# Side-chain swaps in a minibinder against an AAA domain-containing protein

Target, an AAA domain-containing protein from Pseudomonadota: MAKVFAIANQKGGVGKTTTCINLAASLVATKRRVLLIDLDPQGNATMGSGVDKHGLENSVYDLLIGECDLAQAMHFSEHGGYQLLPANRDLTAAEVVLLEMQMKESRLRSALAPIRENYDYILIDCPPSLSMLTLNALVAADGVIIPCSASTTRWKV

Starting binder, 75 residues: DAFEKGFKRLKEKILGPVDKKAFRKLLNKLKEKFPDLSEMVLGMVLLNLVIKAYTKFGGDMDKVFKDALKEIEEN

Predicted complex (target, then binder):
Amino acid sequence: MAKVFAIANQKGGVGKTTTCINLAASLVATKRRVLLIDLDPQGNATMGSGVDKHGLENSVYDLLIGECDLAQAMHFSEHGGYQLLPANRDLTAAEVVLLEMQMKESRLRSALAPIRENYDYILIDCPPSLSMLTLNALVAADGVIIPCSASTTRWKV
Amino acid sequence: DAFEKGFKRLKEKILGPVDKKAFRKLLNKLKEKFPDLSEMVLGMVLLNLVIKAYTKFGGDMDKVFKDALKEIEEN
């Protein structure tokens, strides 16, 4: 059963996505099976993983609103060695669209449930605000990882 | 601002009526333990803790907040 973590950065936008990508790649380097989920409409983790956000047919947005299945949204980061659920600007609409749907806060958790056995770690790169996307990440997550540059402060779960 | 957004999300989307004073008390305890973390990050941590405790105890909000407080104090 995968351990699911939402990634938060103490210092704000600089380094959050890079830290998330580096953690995912480091876990892969230790022979762990890793899924990275980009939940930021900016798609920085997607682009940083080597996936072109502008060419996506399906993204994590489509998965959340029920318009595709996991296989259709799934990508692979050749450089990082982990699987990726990518993001693009379509996620900007999620706050409004999800509010009108059943189980709006649990949709990510429900989408991940069938595949949690396939990974050792699932890491979620959250947008910089407490939005419906962030809430979906927190409902799905077992805990929050807070990396920092000089010393690591971790919240235990 | 992050406190209000986190509380609103907790109240409206996950849980029914939630004691705002109790939620603020937990946030203050978290600030005491991790003074270098931004309110946004503290809000994320607190919301995750409360959601997980809610999964264990359902609508017994006294148990939910007690469990969240215990987790804060043990870390």
């Amino acid at each position: 059963m995968a351990k699911v973590f939402a990634i938060a950065n103490q210092k704000g936008g600089v380094g959050k996505t890079t830290t998330c990508i580096n953690l995912a790649a480091s876990l892969v380097a230790t022979k762990r099976r890793v899924l990275l989920i980009d939940l930021d409409p900016q798609g920085n983790a997607t682009m940083g993983s080597g996936v072109d956000k502008h060419g996506l047919e399906n993204s994590v947005y489509d998965l959340l609103i029920g318009e595709c299945d996991l296989a259709q949204a799934m990508h692979f980061s050749e450089h990082g060695g982990y699987q990726l659920l990518p993001a693009n600007r379509d996620l900007t609409a999620a706050e409004v669209v999800l509010l009108e749907m059943q189980m709006k806060e649990s949709r990510l958790r429900s989408a991940l449930a069938p595949i949690r056995e396939n990974y050792d770690y699932i890491l979620i790169d959250c947008p910089p605000s407490l939005s419906m996307l962030t809430l979906n990440a927190l409902v799905a997550a077992d805990g929050v990882i807070i990396p920092c540059s000089a010393s690591t402060t971790r919240w235990k779960v | 601002d992050a406190f209000e957004k986190g509380f609103k999300r907790l109240k409206e989307k996950i849980l029914g009526p939630v004691d705002k004073k109790a939620f603020r008390k937990l946030l203050n305890k978290l600030k005491e333990k991790f003074p270098d973390l931004s309110e946004m990050v503290l809000g994320m941590v607190l919301l995750n803790l409360v959601i997980k405790a809610y999964t264990k105890f359902g609508g017994d909000m006294d148990k939910v907040f007690k469990d969240a407080l215990k987790e804060i104090e043990e870390n």

The target site has a nonpolar surface that includes Ala8, Leu130, Leu135, Leu138, Val139, Ile146 and Trp155, with polar groups nearby. The binder lays helix 3 along it, flanked by helix 1, helix 2 and loops.

All structures and binding outcomes here are computed from a model of the interface, not measured. Each candidate alters the running best, initially the starting binder, and its swaps carry forward only if it ranks higher.

## 1. Positions 9 and 72

Q: What happens with tryptophan in place of Arg9 in helix 1 and methionine in place of Ile72 in helix 4?

A: Predicted affinity is about unchanged. Binder Arg9 forms a salt bridge with target Glu95 and rests on Ser131 and Leu135, while binder Ile72 has no lasting contact. Tryptophan cannot keep that bridge, but the candidate's placement is too uncertain to show what compensates.

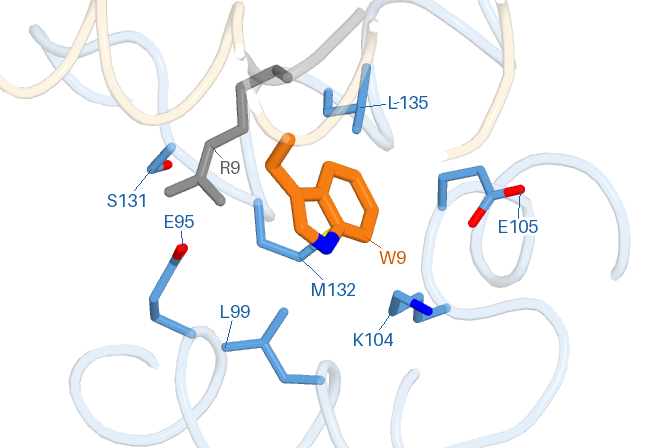
Tryptophan in place of Arg9, overlaid on the earlier pose near target Glu95 and Leu135, with the old side chain gray, the new orange and target residues blue. The close-ups each come from a single predicted structure, whose polar contacts are dashed; the text follows the consensus of the predictions, so the two can differ.

## 2. Positions 36 and 52

Q: How about alanine in place of loop residue Asp36 and tyrosine in place of Lys52 in helix 3?

A: The candidate ranks lower. Beforehand, the binder's Asp36 backbone hydrogen-bonds to target Gln10, and its Lys52 to the backbone of target Asp142. The new complex cannot be modelled reliably, so the cause stays open.

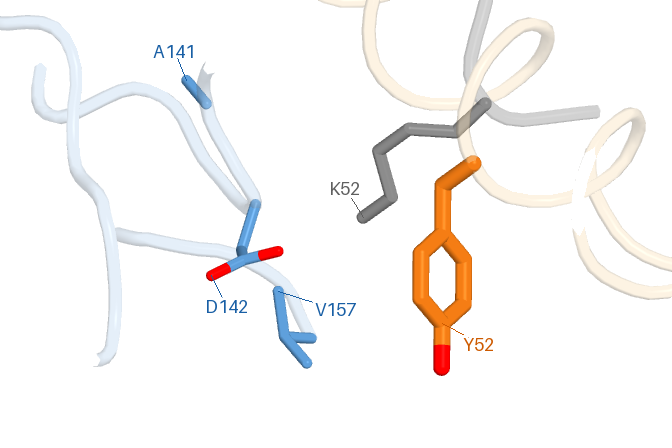
Tyrosine in place of Lys52, near target Asp142 and Val157.

## 3. Positions 37 and 47

Q: What follows from phenylalanine in place of loop residue Leu37 and proline in place of Leu47 in helix 3?

A: Predicted affinity falls. Binder Leu37 lies against target Gln10 and Ile146, and binder Leu47 against target Leu138. No dependable arrangement emerges afterward. Proline may disrupt the helix, though phenylalanine could also contribute.

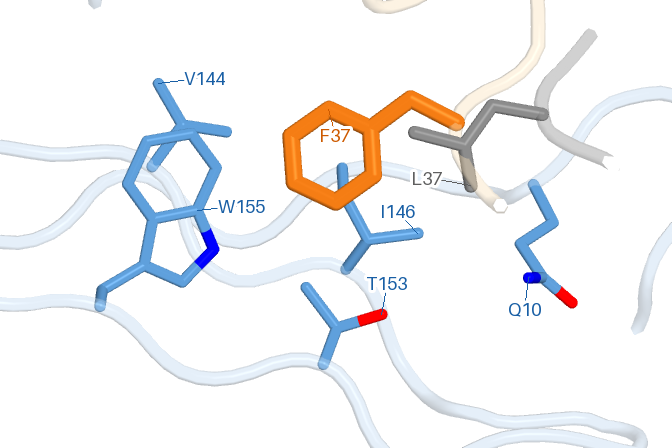
Phenylalanine in place of Leu37, near target Gln10 and Ile146.

## 4. Positions 9 and 13

Q: What if helix 1 carries leucine in place of Arg9 and tyrosine in place of Lys13?

A: The candidate is predicted to bind far better and becomes the running best. Leucine gives up the bridge to target Glu95, keeps Ser131 and Leu135, and adds Leu130 and Met132. Position 13 moves from target Leu135 to Glu105 and Val139, while binder Glu12 gains a salt bridge with target Lys104. Uncharged side chains plausibly suit this greasy patch, though neither swap is tested alone.

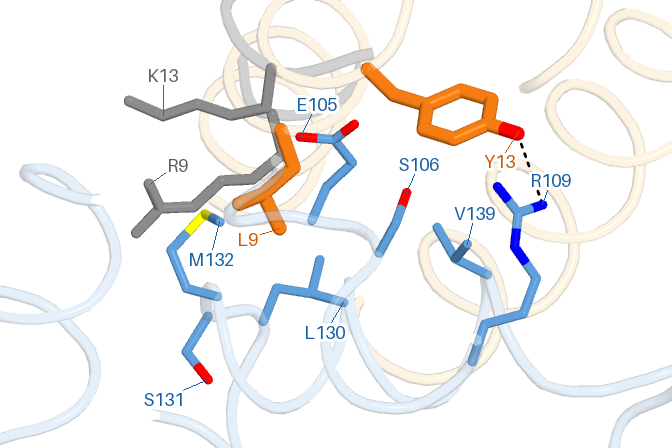
Leucine in place of Arg9 and tyrosine in place of Lys13, near target Glu105, Leu130, Met132 and Val139.

## 5. Position 38

Q: How does tryptophan in place of loop residue Ser38 fare?

A: Predicted affinity falls sharply. Serine's backbone hydrogen-bonds to target Gln10; with tryptophan, the binder's position becomes uncertain. The large ring may not fit beside this target loop.

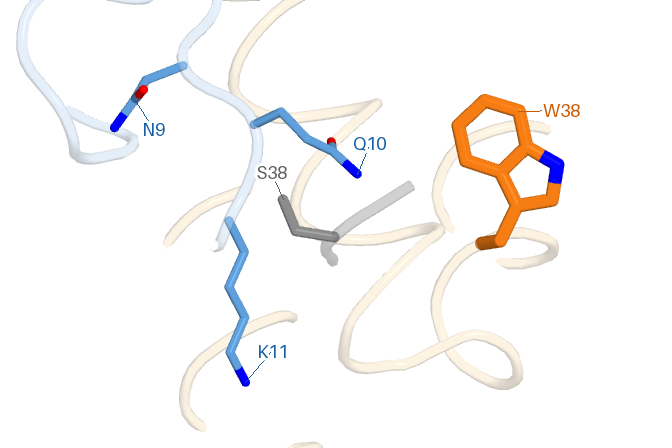
Tryptophan in place of Ser38, overlaid on the earlier pose near target Asn9, Gln10 and Lys11.

## 6. Position 44

Q: What does leucine in place of Met44 do in helix 3?

A: The modelled interface deteriorates. Methionine reaches target Ala8, Cys126, Thr134 and Leu138, whereas leucine meets only Leu130 and Thr134. Binder Met40 and Val41 also lose packing. A shorter, branched chain seems unable to fill the same pocket.

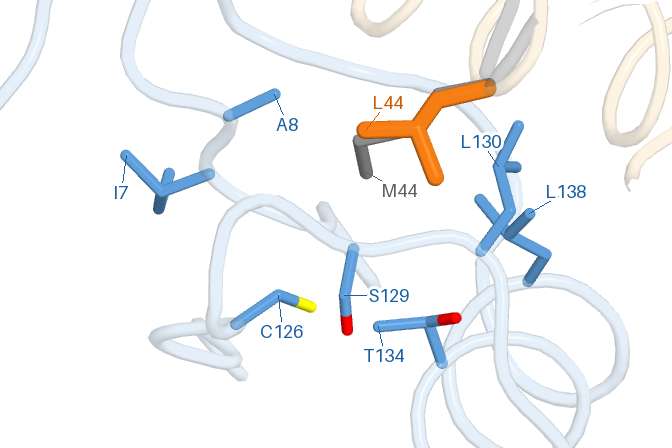
Leucine in place of Met44, near target Ala8, Cys126 and Thr134.

## 7. Positions 38 and 47

Q: What comes of aspartate in place of Ser38 in the loop and threonine in place of Leu47 in helix 3?

A: The pair is computed to be unfavorable. Aspartate keeps the backbone bond to target Gln10 and adds a bond to Lys11's backbone. Threonine still meets target Leu138, but binder Met44 loses target Cys126. The smaller, polar threonine may cover this surface less well.

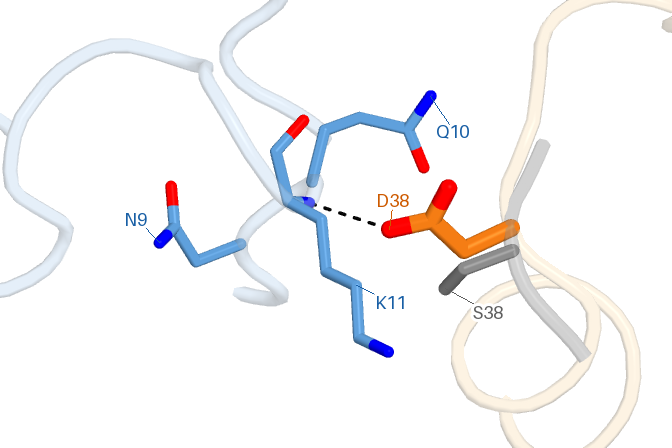
Aspartate in place of Ser38, near target Gln10 and Lys11.

## 8. Positions 9 and 40

Q: How about glutamine in place of Leu9 in helix 1 and leucine in place of Met40 in helix 3?

A: This candidate is predicted to bind worse. Glutamine hydrogen-bonds to the backbone of target Leu130 but loses Met132. The new leucine keeps methionine's partners and adds target Gly12, while binder Ser38 loses its bond to target Gln10. The gains apparently do not repay the losses.

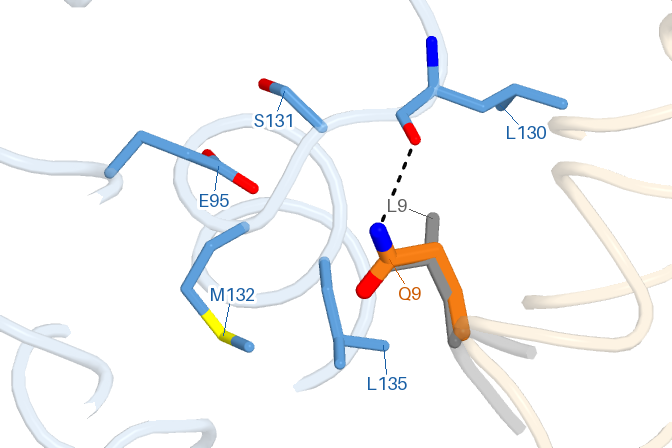
Glutamine in place of Leu9, near target Leu130 and Met132.

## 9. Positions 12 and 52

Q: What happens with aspartate in place of Glu12 in helix 1 and threonine in place of Lys52 in helix 3?

A: The design ranks lower. Position 12 loses its salt bridge to target Lys104, and position 52 its hydrogen bond to the backbone of target Asp142. Neither replacement holds a steady contact, probably because both are shorter.

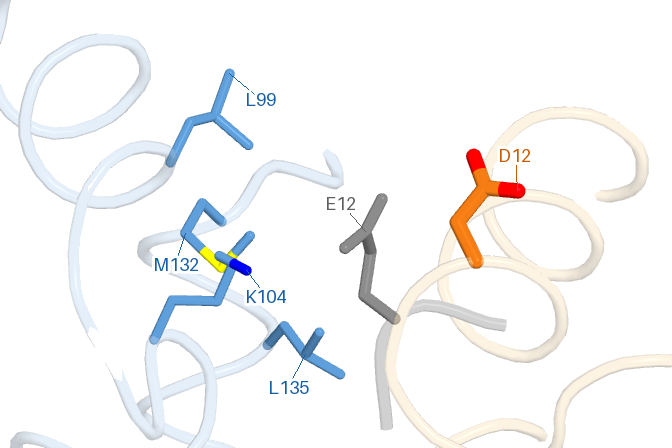
Aspartate in place of Glu12, near target Lys104.

## 10. Positions 2 and 9

Q: What if helix 1 has leucine in place of Ala2 and glutamate in place of Leu9?

A: The modelled interface deteriorates greatly. Position 2 only grazes target Leu130 either way. Glutamate retains target Ser131 but loses Leu130, Met132 and Leu135, suggesting that a carboxylate is poorly suited to these nonpolar neighbors.

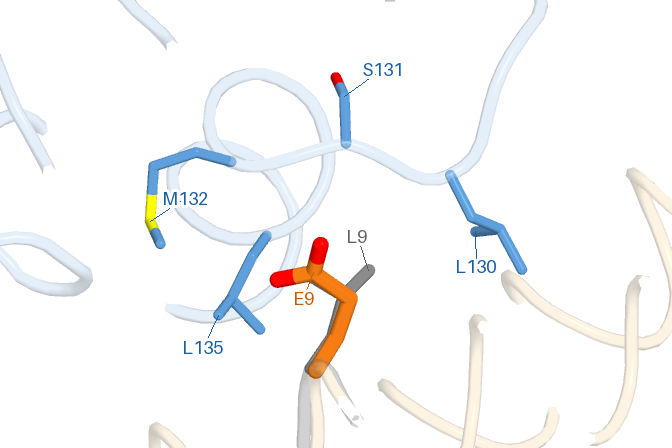
Glutamate in place of Leu9, near target Ser131 and Leu135.

## 11. Positions 9 and 36

Q: How do methionine in place of Leu9 in helix 1 and serine in place of loop residue Asp36 fare?

A: Predicted affinity falls steeply. Methionine keeps target Ser131 and Leu135 but misses Leu130 and Met132. Position 36 loses its backbone bond to target Gln10, and binder Glu12 its bridge to target Lys104. Either swap could be responsible.

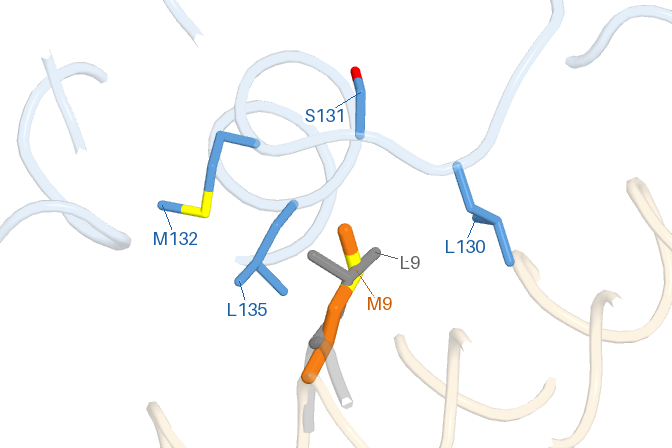
Methionine in place of Leu9, near target Leu130, Met132 and Leu135.

## 12. Position 47

Q: What does alanine in place of Leu47 do in helix 3?

A: The binder is predicted to bind far worse. Leucine sits against target Leu138, which alanine's methyl group scarcely reaches. Since alanine suits helices, lost nonpolar packing is the likely cause.

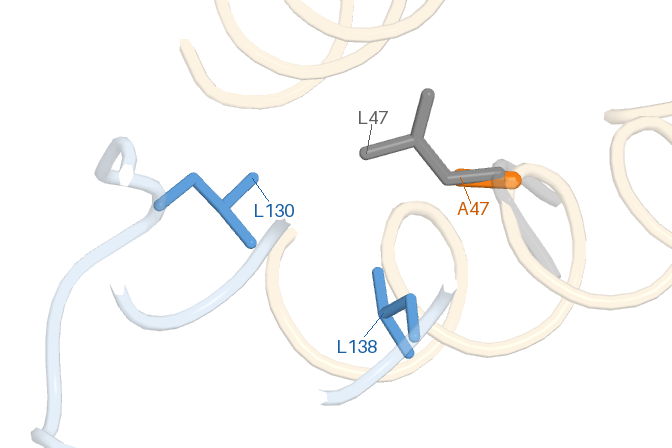
Alanine in place of Leu47, near target Leu130 and Leu138.

## 13. Position 55

Q: What follows from glutamate in place of Thr55 in helix 3?

A: Predicted affinity rises, making this the running best. Threonine has no steady partner, whereas the longer, negative glutamate forms a salt bridge with target Arg109. That attraction seems to outweigh any repulsion from binder Lys52, which now lies near the same arginine and trades its bond to target Asp142's backbone for one to Val139's.

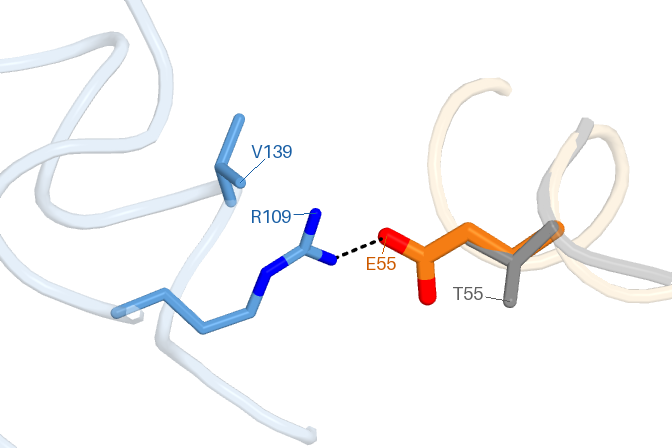
Glutamate in place of Thr55, near target Arg109 and Val139.

## 14. Positions 12 and 40

Q: What comes of aspartate in place of Glu12 in helix 1 and asparagine in place of Met40 in helix 3?

A: The ranking holds about level. Aspartate loses the bridge to target Lys104. Asparagine exchanges packing against target Pro128, Ser129 and Leu130 for a hydrogen bond to Pro128's backbone, and binder Asn48 gains one to target Ala141's backbone. These changes may cancel.

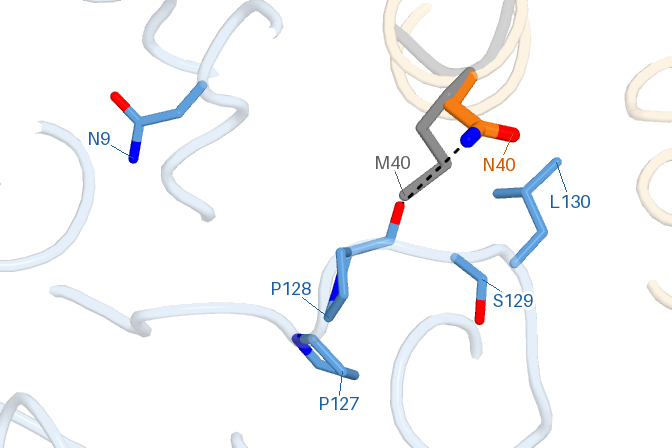
Asparagine in place of Met40, near target Pro128 and Ser129.

## 15. Positions 5 and 44

Q: How about serine in place of Lys5 in helix 1 and tryptophan in place of Met44 in helix 3?

A: Together they are computed to be highly unfavorable. Position 5 still touches target Leu130. Tryptophan gains target Leu130 and a bond to Ser129's backbone but loses Leu138, while binder Leu9 loses target Met132. The rigid ring may unsettle the fit.

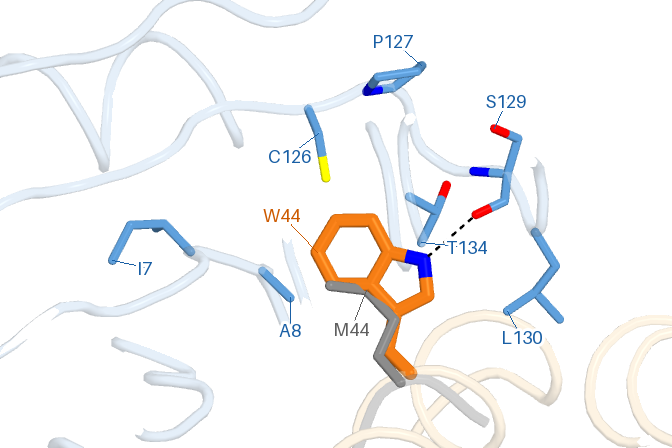
Tryptophan in place of Met44, near target Ala8, Cys126 and Ser129.

## 16. Positions 15 and 34

Q: What if the loops carry lysine in place of Leu15 and asparagine in place of Phe34?

A: The modelled interface improves, and both swaps join the running best. Neither old residue has a steady contact at this stage. Lysine merely brushes target Glu105, and asparagine target Trp155, so the contacts do not explain the gain.

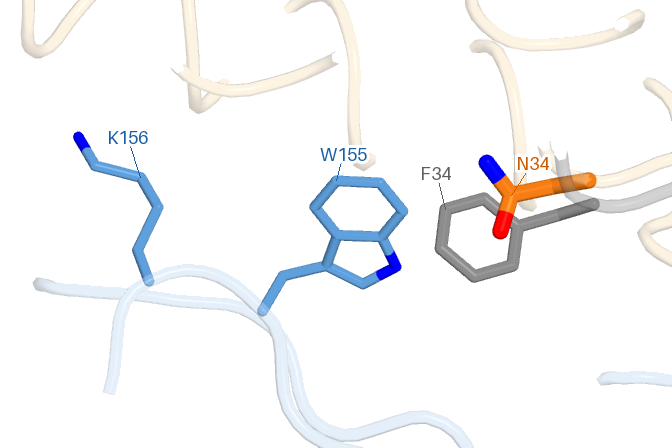
Asparagine in place of Phe34, near target Trp155 and Lys156.

## 17. Position 5

Q: What does methionine in place of Lys5 do in helix 1?

A: Predicted affinity stays much the same, so lysine remains. Both residues lean on target Leu130, suggesting that this contact does not need a charge.

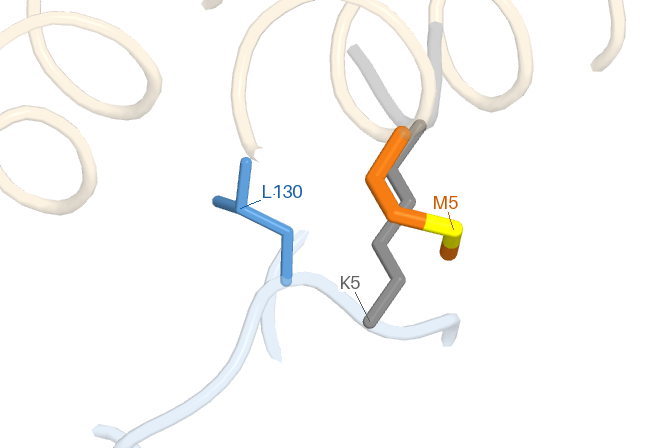
Methionine in place of Lys5, near target Leu130.

## 18. Positions 9 and 12

Q: How does helix 1 fare with phenylalanine in place of Leu9 and histidine in place of Glu12?

A: The candidate ranks lower. Phenylalanine keeps all of leucine's partners, while histidine touches target Lys104 without a salt bridge. The missing bridge may matter, but candidate 14 loses it at no net cost, so the aromatic ring's fit is also suspect.

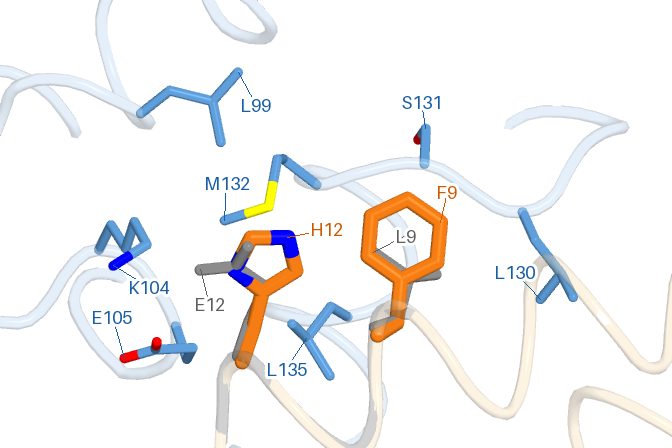
Phenylalanine in place of Leu9 and histidine in place of Glu12, near target Lys104, Met132 and Leu135.

## What the predictions favor

Candidate 16 is the overall best and is predicted to bind far better than the start. It carries the new residues Leu9, Tyr13, Lys15, Asn34 and Glu55.

Final binder: DAFEKGFKLLKEYIKGPVDKKAFRKLLNKLKEKNPDLSEMVLGMVLLNLVIKAYEKFGGDMDKVFKDALKEIEEN

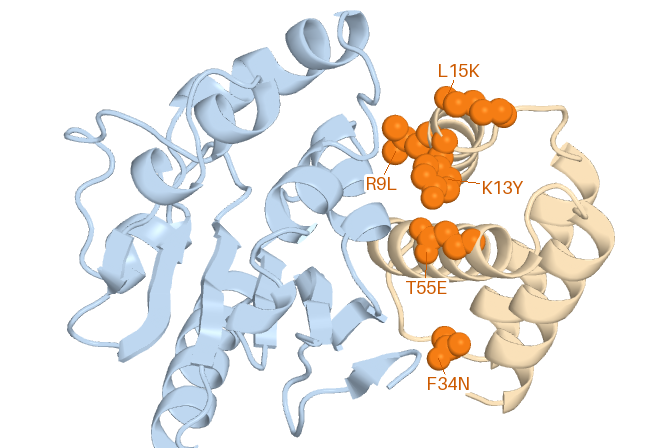
The final complex, with the target pale blue, the binder pale orange and side chains that differ from the start as orange spheres.

The predictions favor a nonpolar face on binder helix 3, with flexible methionine at 44 reaching target Ala8 and Cys126, and leucine at 47 covering target Leu138. Binder Val41, Val45, Leu49 and Ile51 extend this face, and its Asn48 bonds to the target backbone, though none of these is varied.

On helix 1, the favored pairing is leucine at 9, against target Leu130, Met132 and Leu135, with tyrosine at 13. At the edges, glutamate at 55 suits target Arg109, and glutamate at 12 pairs with target Lys104, with less certain benefit.

The predictions argue against leucine at 44, alanine at 47 and tryptophan at 38. Paired swaps also caution against replacing binder Leu9, even with another nonpolar residue, and against tryptophan at 44 or proline or threonine at 47.